Nanobody variants against an Actinomycetes sigma-70 subunit

The surface covered by the nanobody had two parts: a helical stretch in which alanines and leucines lay among charged residues, and a threonine-rich loop near the end of the chain. Both belonged to RNA polymerase subunit sigma-70 from Actinomycetes, of which the sequence used here may be a single domain. Nothing was measured at the bench, and every structure and outcome was a computed prediction.

Target sequence: MAVETTEYLGMLRRMIRAAGRRVADADELEMAALLDLRDELEAAVRLAVLGQRATLGRSWAWVGSALGITRQAAQQRYGRTTPTKETE

Starting nanobody (VHH), numbered sequentially along the chain: QVQLVESGGGLVQPGGSLRLSCVASGFTFSSRYINAMGWFRQAPGKEREGLSLILLNGGSQTSYSDSVKGRFTISRDNAKNTVYLQMNSLKPEDTAVYYCVAYQIGPDGGETLWGQGTQVTVSS

The two are predicted to dock like this:
Amino acid sequence: MAVETTEYLGMLRRMIRAAGRRVADADELEMAALLDLRDELEAAVRLAVLGQRATLGRSWAWVGSALGITRQAAQQRYGRTTPTKETE
Amino acid sequence: QVQLVESGGGLVQPGGSLRLSCVASGFTFSSRYINAMGWFRQAPGKEREGLSLILLNGGSQTSYSDSVKGRFTISRDNAKNTVYLQMNSLKPEDTAVYYCVAYQIGPDGGETLWGQGTQVTVSS
Repeated sequence: MAVETTEYLGMLRRMIRAAGRRVADADELEMAALLDLRDELEAAVRLAVLGQRATLGRSWAWVGSALGITRQAAQQRYGRTTPTKETE
Repeated sequence: QVQLVESGGGLVQPGGSLRLSCVASGFTFSSRYINAMGWFRQAPGKEREGLSLILLNGGSQTSYSDSVKGRFTISRDNAKNTVYLQMNSLKPEDTAVYYCVAYQIGPDGGETLWGQGTQVTVSS
């Protein structure tokens, strides 16, 4: 039985907070590993935007609203990795 | 140089089936990135439409647009840089140039590559 996405994200959020607490007095290698997790999360956000745009046809306005930023900011930050509708 | 080459297009009767293939050559998928491939199409006078996406990392999660869900299936060959689009129950409205697309997605952005396209024509 699959875990619902909202429940999955809640579990992930708790694990990320725990990671921060653990690394707060850890070594240089664990600090670097935490930054790698930040990078993985940013890539996951870009993948989510790609899916919303490429297969669900969401507008940049929709993406901006979902992420709490303007349409223009969303397009500027994420437009390089997602195909857009092209009219040439 | 990286290339995506589509094949499998052609003329088919309504209700028929076609299987498109896309081979990525010179394109090395890295575990450092989220890697995906997908399909778009464009009919004359219309905007390019996204059809399907498949993740190449892990369990090969897929997604589909409502216009093709249930009729088209995206898949991959785990041993090769190849994805397929199985198109069933084809309609005249599916007539278009079909494009393969590949993505490598990282924290700073990524790369998007397009194939040359292959024509699919559905007509009596």

Each variant was built from, and compared with, the best design so far, called the reference. The first reference was the starting nanobody, which could not be placed on the target with confidence.

T112I, in the binder's CDR3, left predicted binding essentially unchanged and was not kept. Isoleucine preserved threonine's branching while removing its hydroxyl, but neither version had a dependable pose from which to read contacts.

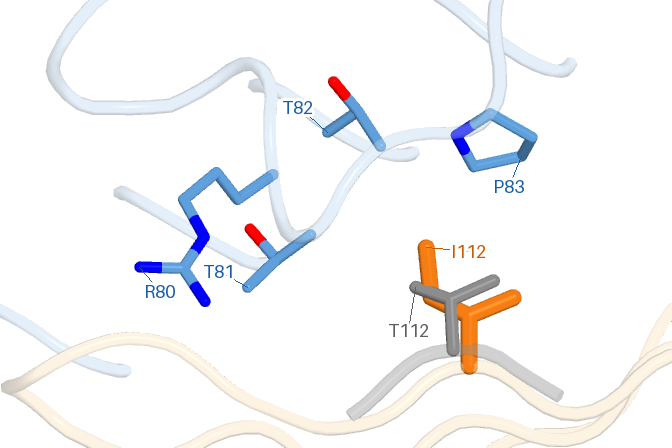
T112I near target Arg80, Thr81, Thr82 and Pro83, with the old side chain gray, the new one orange and target residues blue. Dashes in these pictures mark polar contacts in a single prediction; the text goes by what most predictions agree on, which may be fewer bonds.

I105V, also in CDR3, ranked lower than the reference. The side chain became one carbon shorter, and with the placement still uncertain, the decline could not be traced to a lost contact.

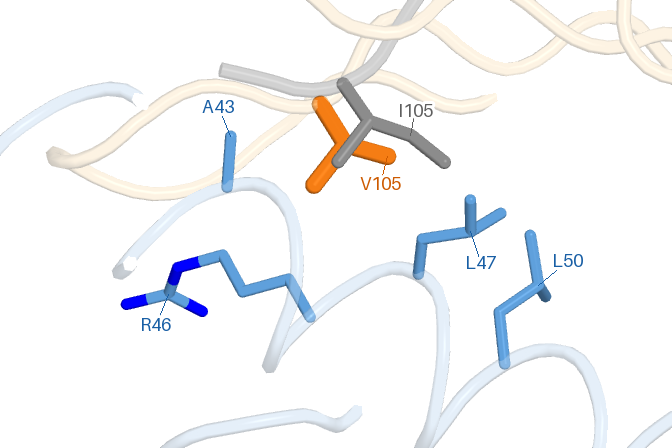
I105V with target Ala43, Arg46, Leu47 and Leu50.

With G109Y in CDR3, the ranking stayed about level. Putting a large aromatic ring where there had been no side chain did not settle the nanobody on the target, so the glycine stayed.

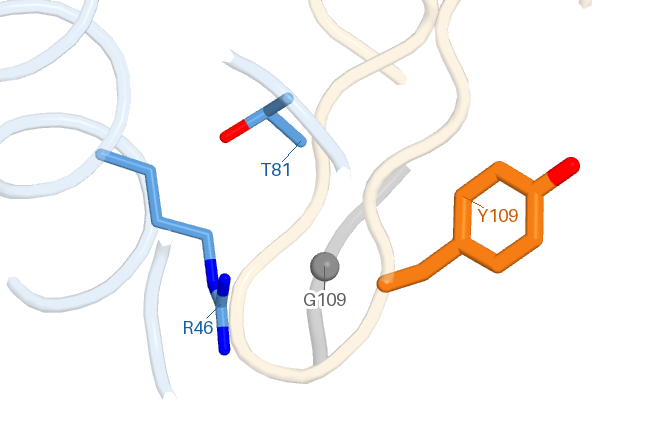
G109Y with target Arg46 and Thr81.

The CDR3 replacement P107F made no appreciable difference to predicted binding. It exchanged proline's backbone constraint for a hydrophobic ring, but the binding mode remained unresolved and the reference stood.

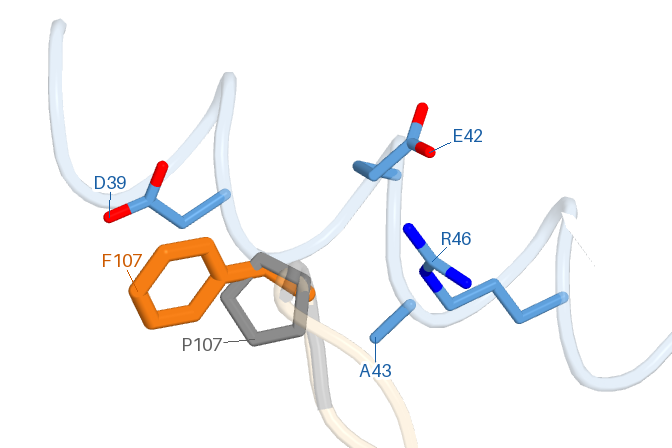
P107F with target Asp39, Glu42, Ala43 and Arg46.

L55W, in CDR2, made the nanobody less likely to bind, by the model. Tryptophan may have been harder to accommodate than the smaller leucine, although neither structure was reliable enough to show this.

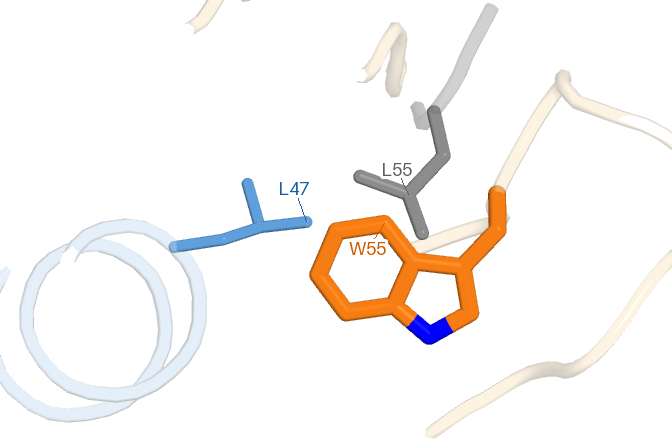
L55W beside target Leu47.

The CDR3 pair Y103I/P107R reduced predicted binding. An aromatic ring was lost at one position and a flexible, positively charged side chain arrived at the other. No trustworthy contacts were available, and the two effects could not be separated.

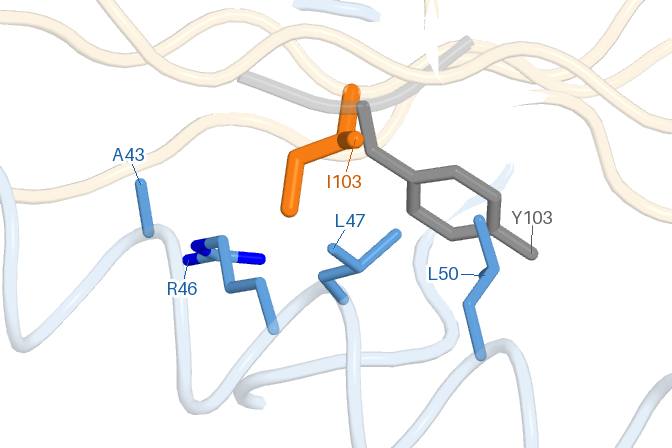
Y103I, with the old binder laid onto the new pose, near target Ala43, Arg46, Leu47 and Leu50.

L55A/Y103V, spanning CDR2 and CDR3, ranked below the reference. Both replacements removed nonpolar surface that might have been useful for packing, but the uncertain pose left open which of them mattered.

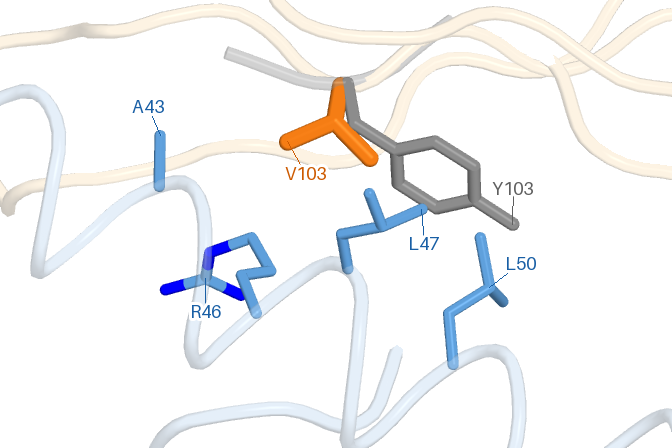
Y103V in an overlay of old and new binders, with target Ala43, Arg46, Leu47 and Leu50.

Y103F alone was predicted to destabilize the complex. Only the hydroxyl of binder Tyr103 had been removed, which suggested that the ring was not its whole contribution, though no partner for that hydroxyl could be identified.

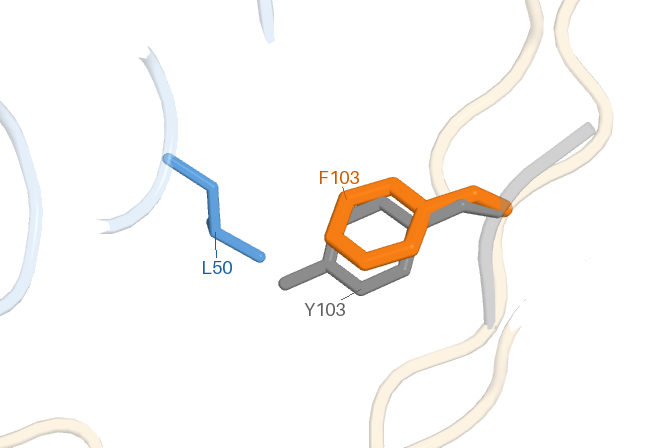
Y103F overlaid in the new pose, beside target Leu50.

Predicted affinity was lower with P107T. The small polar threonine gave no reliable placement to interpret. Losing proline's rigidity seemed an incomplete explanation, since phenylalanine had been tolerated at the same position.

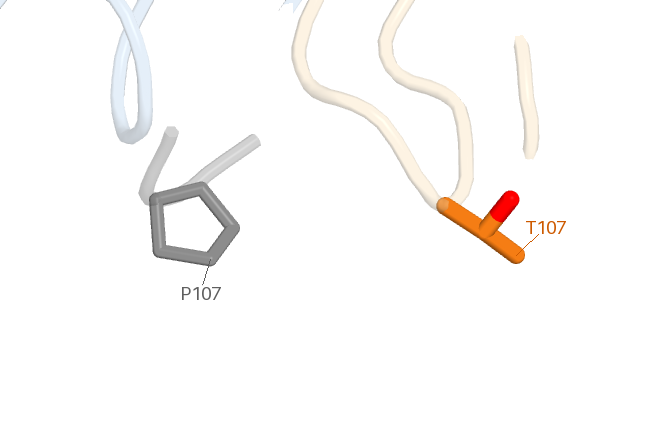
P107T overlaid in the new pose, with no target residue close enough to draw.

Y103K reduced predicted binding. A flexible, charged lysine stood in for the aromatic ring, again without interpretable contacts. Every variant lacking binder Tyr103 had ranked lower, pointing to a preference for tyrosine there.

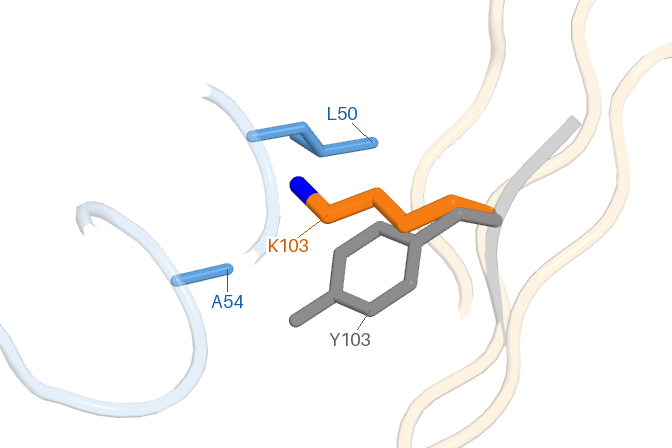
Y103K overlaid in the new pose, with target Leu50 and Ala54.

The I105Y variant was less likely to bind, by the model. A compact aliphatic group in CDR3 became a longer ring with a polar tip, but the structures were too uncertain to show why this was unfavorable.

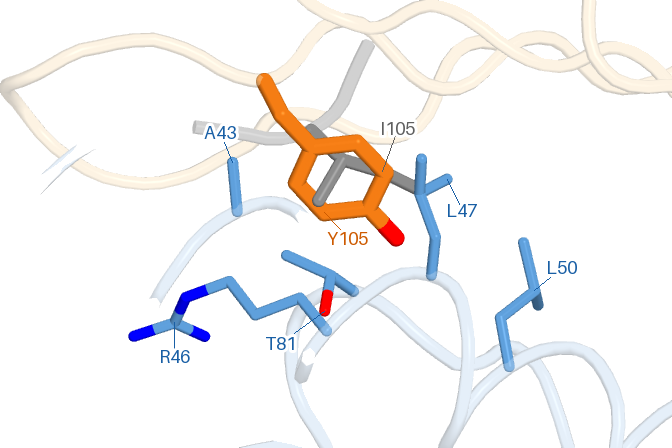
I105Y with target Ala43, Arg46, Leu47, Leu50 and Thr81.

I105E was predicted to destabilize the complex. A carboxylate would be costly to bury if this position needed a nonpolar environment, an inference that the poorly defined pose could not confirm.

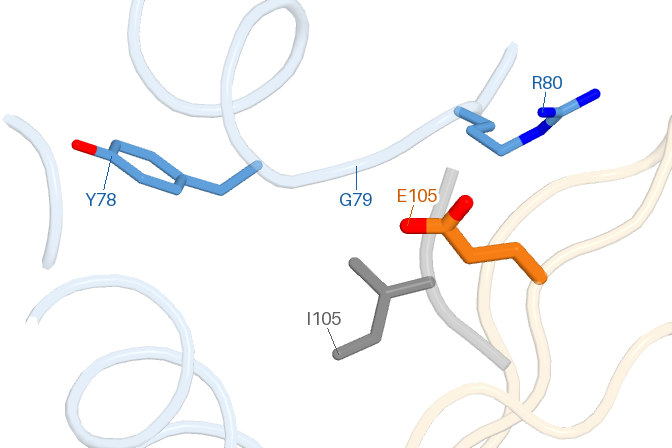
I105E overlaid in the new pose, with target Tyr78, Gly79 and Arg80.

I105F ranked lower, so the starting nanobody remained the reference. Contacts again offered no explanation. Smaller, aromatic and acidic replacements had all fallen short of binder Ile105, suggesting that its shape mattered as well as its hydrophobicity.

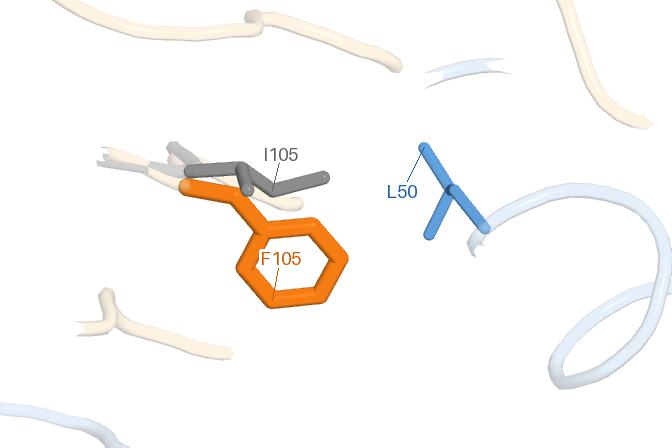
I105F overlaid in the new pose, beside target Leu50.

I34Y, in CDR1, greatly improved predicted binding and became the reference. With isoleucine there had been no dependable pose, whereas binder Tyr34 rested against Ala43, Ala44 and Leu47 of the target helix. Alanines leave a low, nonpolar patch on a helix, and a flat ring can cover such a patch while leaning on a neighboring leucine. That fit probably helped fix the nanobody in one orientation.

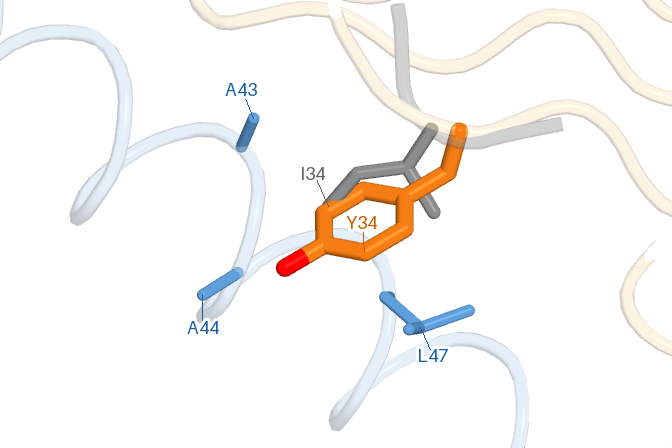
I34Y with target Ala43, Ala44 and Leu47.

Adding G110M in CDR3 gave higher predicted affinity, and it was carried forward with I34Y. Binder Gly110 had only grazed target Thr81, while Met110 reached target Leu50, a suitable partner for a flexible hydrophobic side chain. Elsewhere, binder Leu53 gained contact with target Ala54 and Thr55, and binder Trp114 lost contact with target Pro83. The benefit may therefore have come from a closer seating on the helix as well as from methionine's own packing.

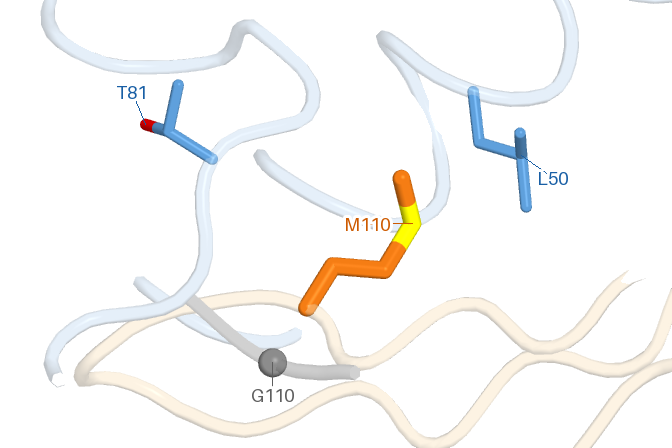
G110M with target Leu50 and Thr81.

P107H reduced predicted binding relative to this reference and was dropped. Like the proline, binder His107 lay against target Asp39 and Glu42 and hydrogen-bonded through its backbone to target Arg46, so its own contacts did not explain the result. Binder Tyr33, however, lost its packing against target Glu40 and Ala43. Histidine may have disturbed the way CDR3 and CDR1 shared this end of the helix.

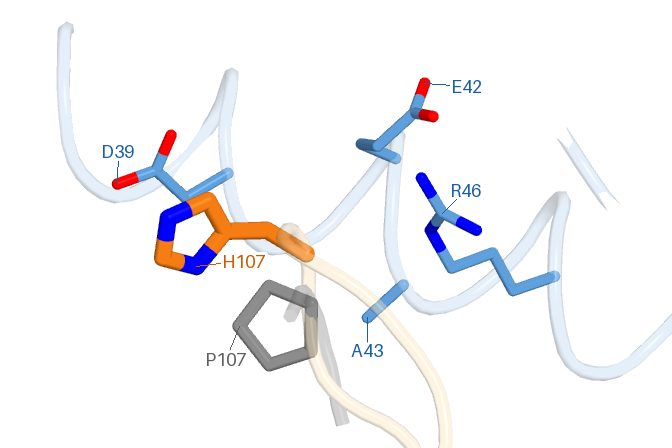
P107H with target Asp39, Glu42, Ala43 and Arg46.

A36V/G106R, in CDR1 and CDR3 respectively, was predicted to stabilize the complex, and both replacements were kept. Binder Ala36 had made no consistent target contact, but the larger Val36 packed against target Leu50. Binder Gly106 had only brushed target Ala43 and Arg46, whereas Arg106 formed a backbone hydrogen bond to that arginine, with no salt bridge evident for its side chain.

The surrounding interface shifted too. Binder Phe27 gained contact with target Thr84, and binder Ile105 and Pro107 with target Ala43. Binder Leu55 parted from target Leu47, and binder Met110 from target Leu50. Valine appeared to take over from methionine in covering Leu50, but neither replacement was tried alone, so the gain could be assigned only to the pair.

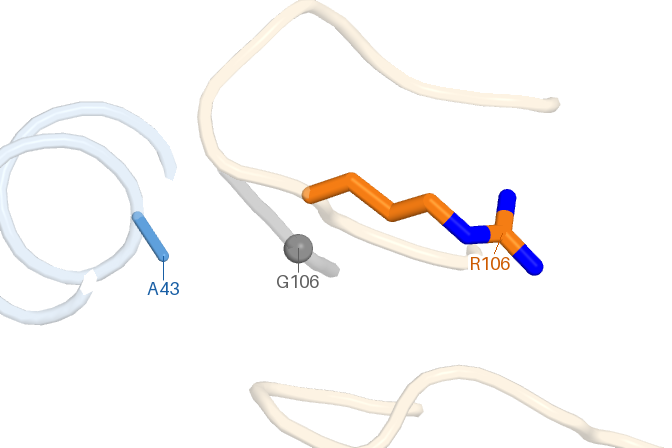
G106R beside target Ala43.

The best design overall was I34Y/A36V/G106R/G110M, which ranked far higher than the start and had a confidently predicted interface.

Final sequence: QVQLVESGGGLVQPGGSLRLSCVASGFTFSSRYYNVMGWFRQAPGKEREGLSLILLNGGSQTSYSDSVKGRFTISRDNAKNTVYLQMNSLKPEDTAVYYCVAYQIRPDGMETLWGQGTQVTVSS

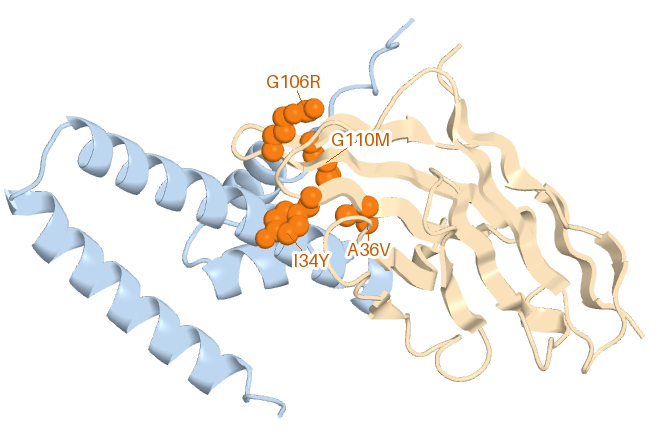
The whole final complex, with the target pale blue, the binder pale orange and side chains that differ from the start as orange spheres.

Taken together, the predictions favored a binder that covered the nonpolar face of the target helix with well-fitted side chains. The clearest preference was for tyrosine at binder position 34, lying across target Ala43, Ala44 and Leu47. Binder Ile105 supplied a branched aliphatic group against target Ala43, Arg46 and Leu47, while binder Val36, Leu53 and Tyr103 gathered around target Leu50. Farther along, binder Leu53 and framework Phe40 covered target Ala54, and Leu53 and framework Ser65 met target Thr55. At the acidic end of the site, binder Tyr33 and Pro107 provided packing, and the backbone at binder positions 106 and 107 hydrogen-bonded to target Arg46.

The target's loop was held in the model by backbone pairing as well as packing. Binder Met110 and Thr112 both lay against target Thr81 and made backbone hydrogen bonds with target Thr82, and Thr112 also paired with target Thr84. Binder Gly26 paired with target Thr87, while binder Val2 and Phe27 rested on target Thr84. Methionine was favored over glycine at position 110, although its partner varied with the rest of the design.

The predictions argued against replacing binder Tyr103 or Ile105, even conservatively, against tryptophan at position 55, and against threonine or histidine at 107. Apart from the histidine, those cautions came from designs with uncertain poses, so their structural basis remained tentative. What the predictions favored most was an aromatic ring on the target's alanine patch, supported by hydrophobic packing around its Leu50 and a CDR3 backbone positioned to hydrogen-bond with both helix and loop.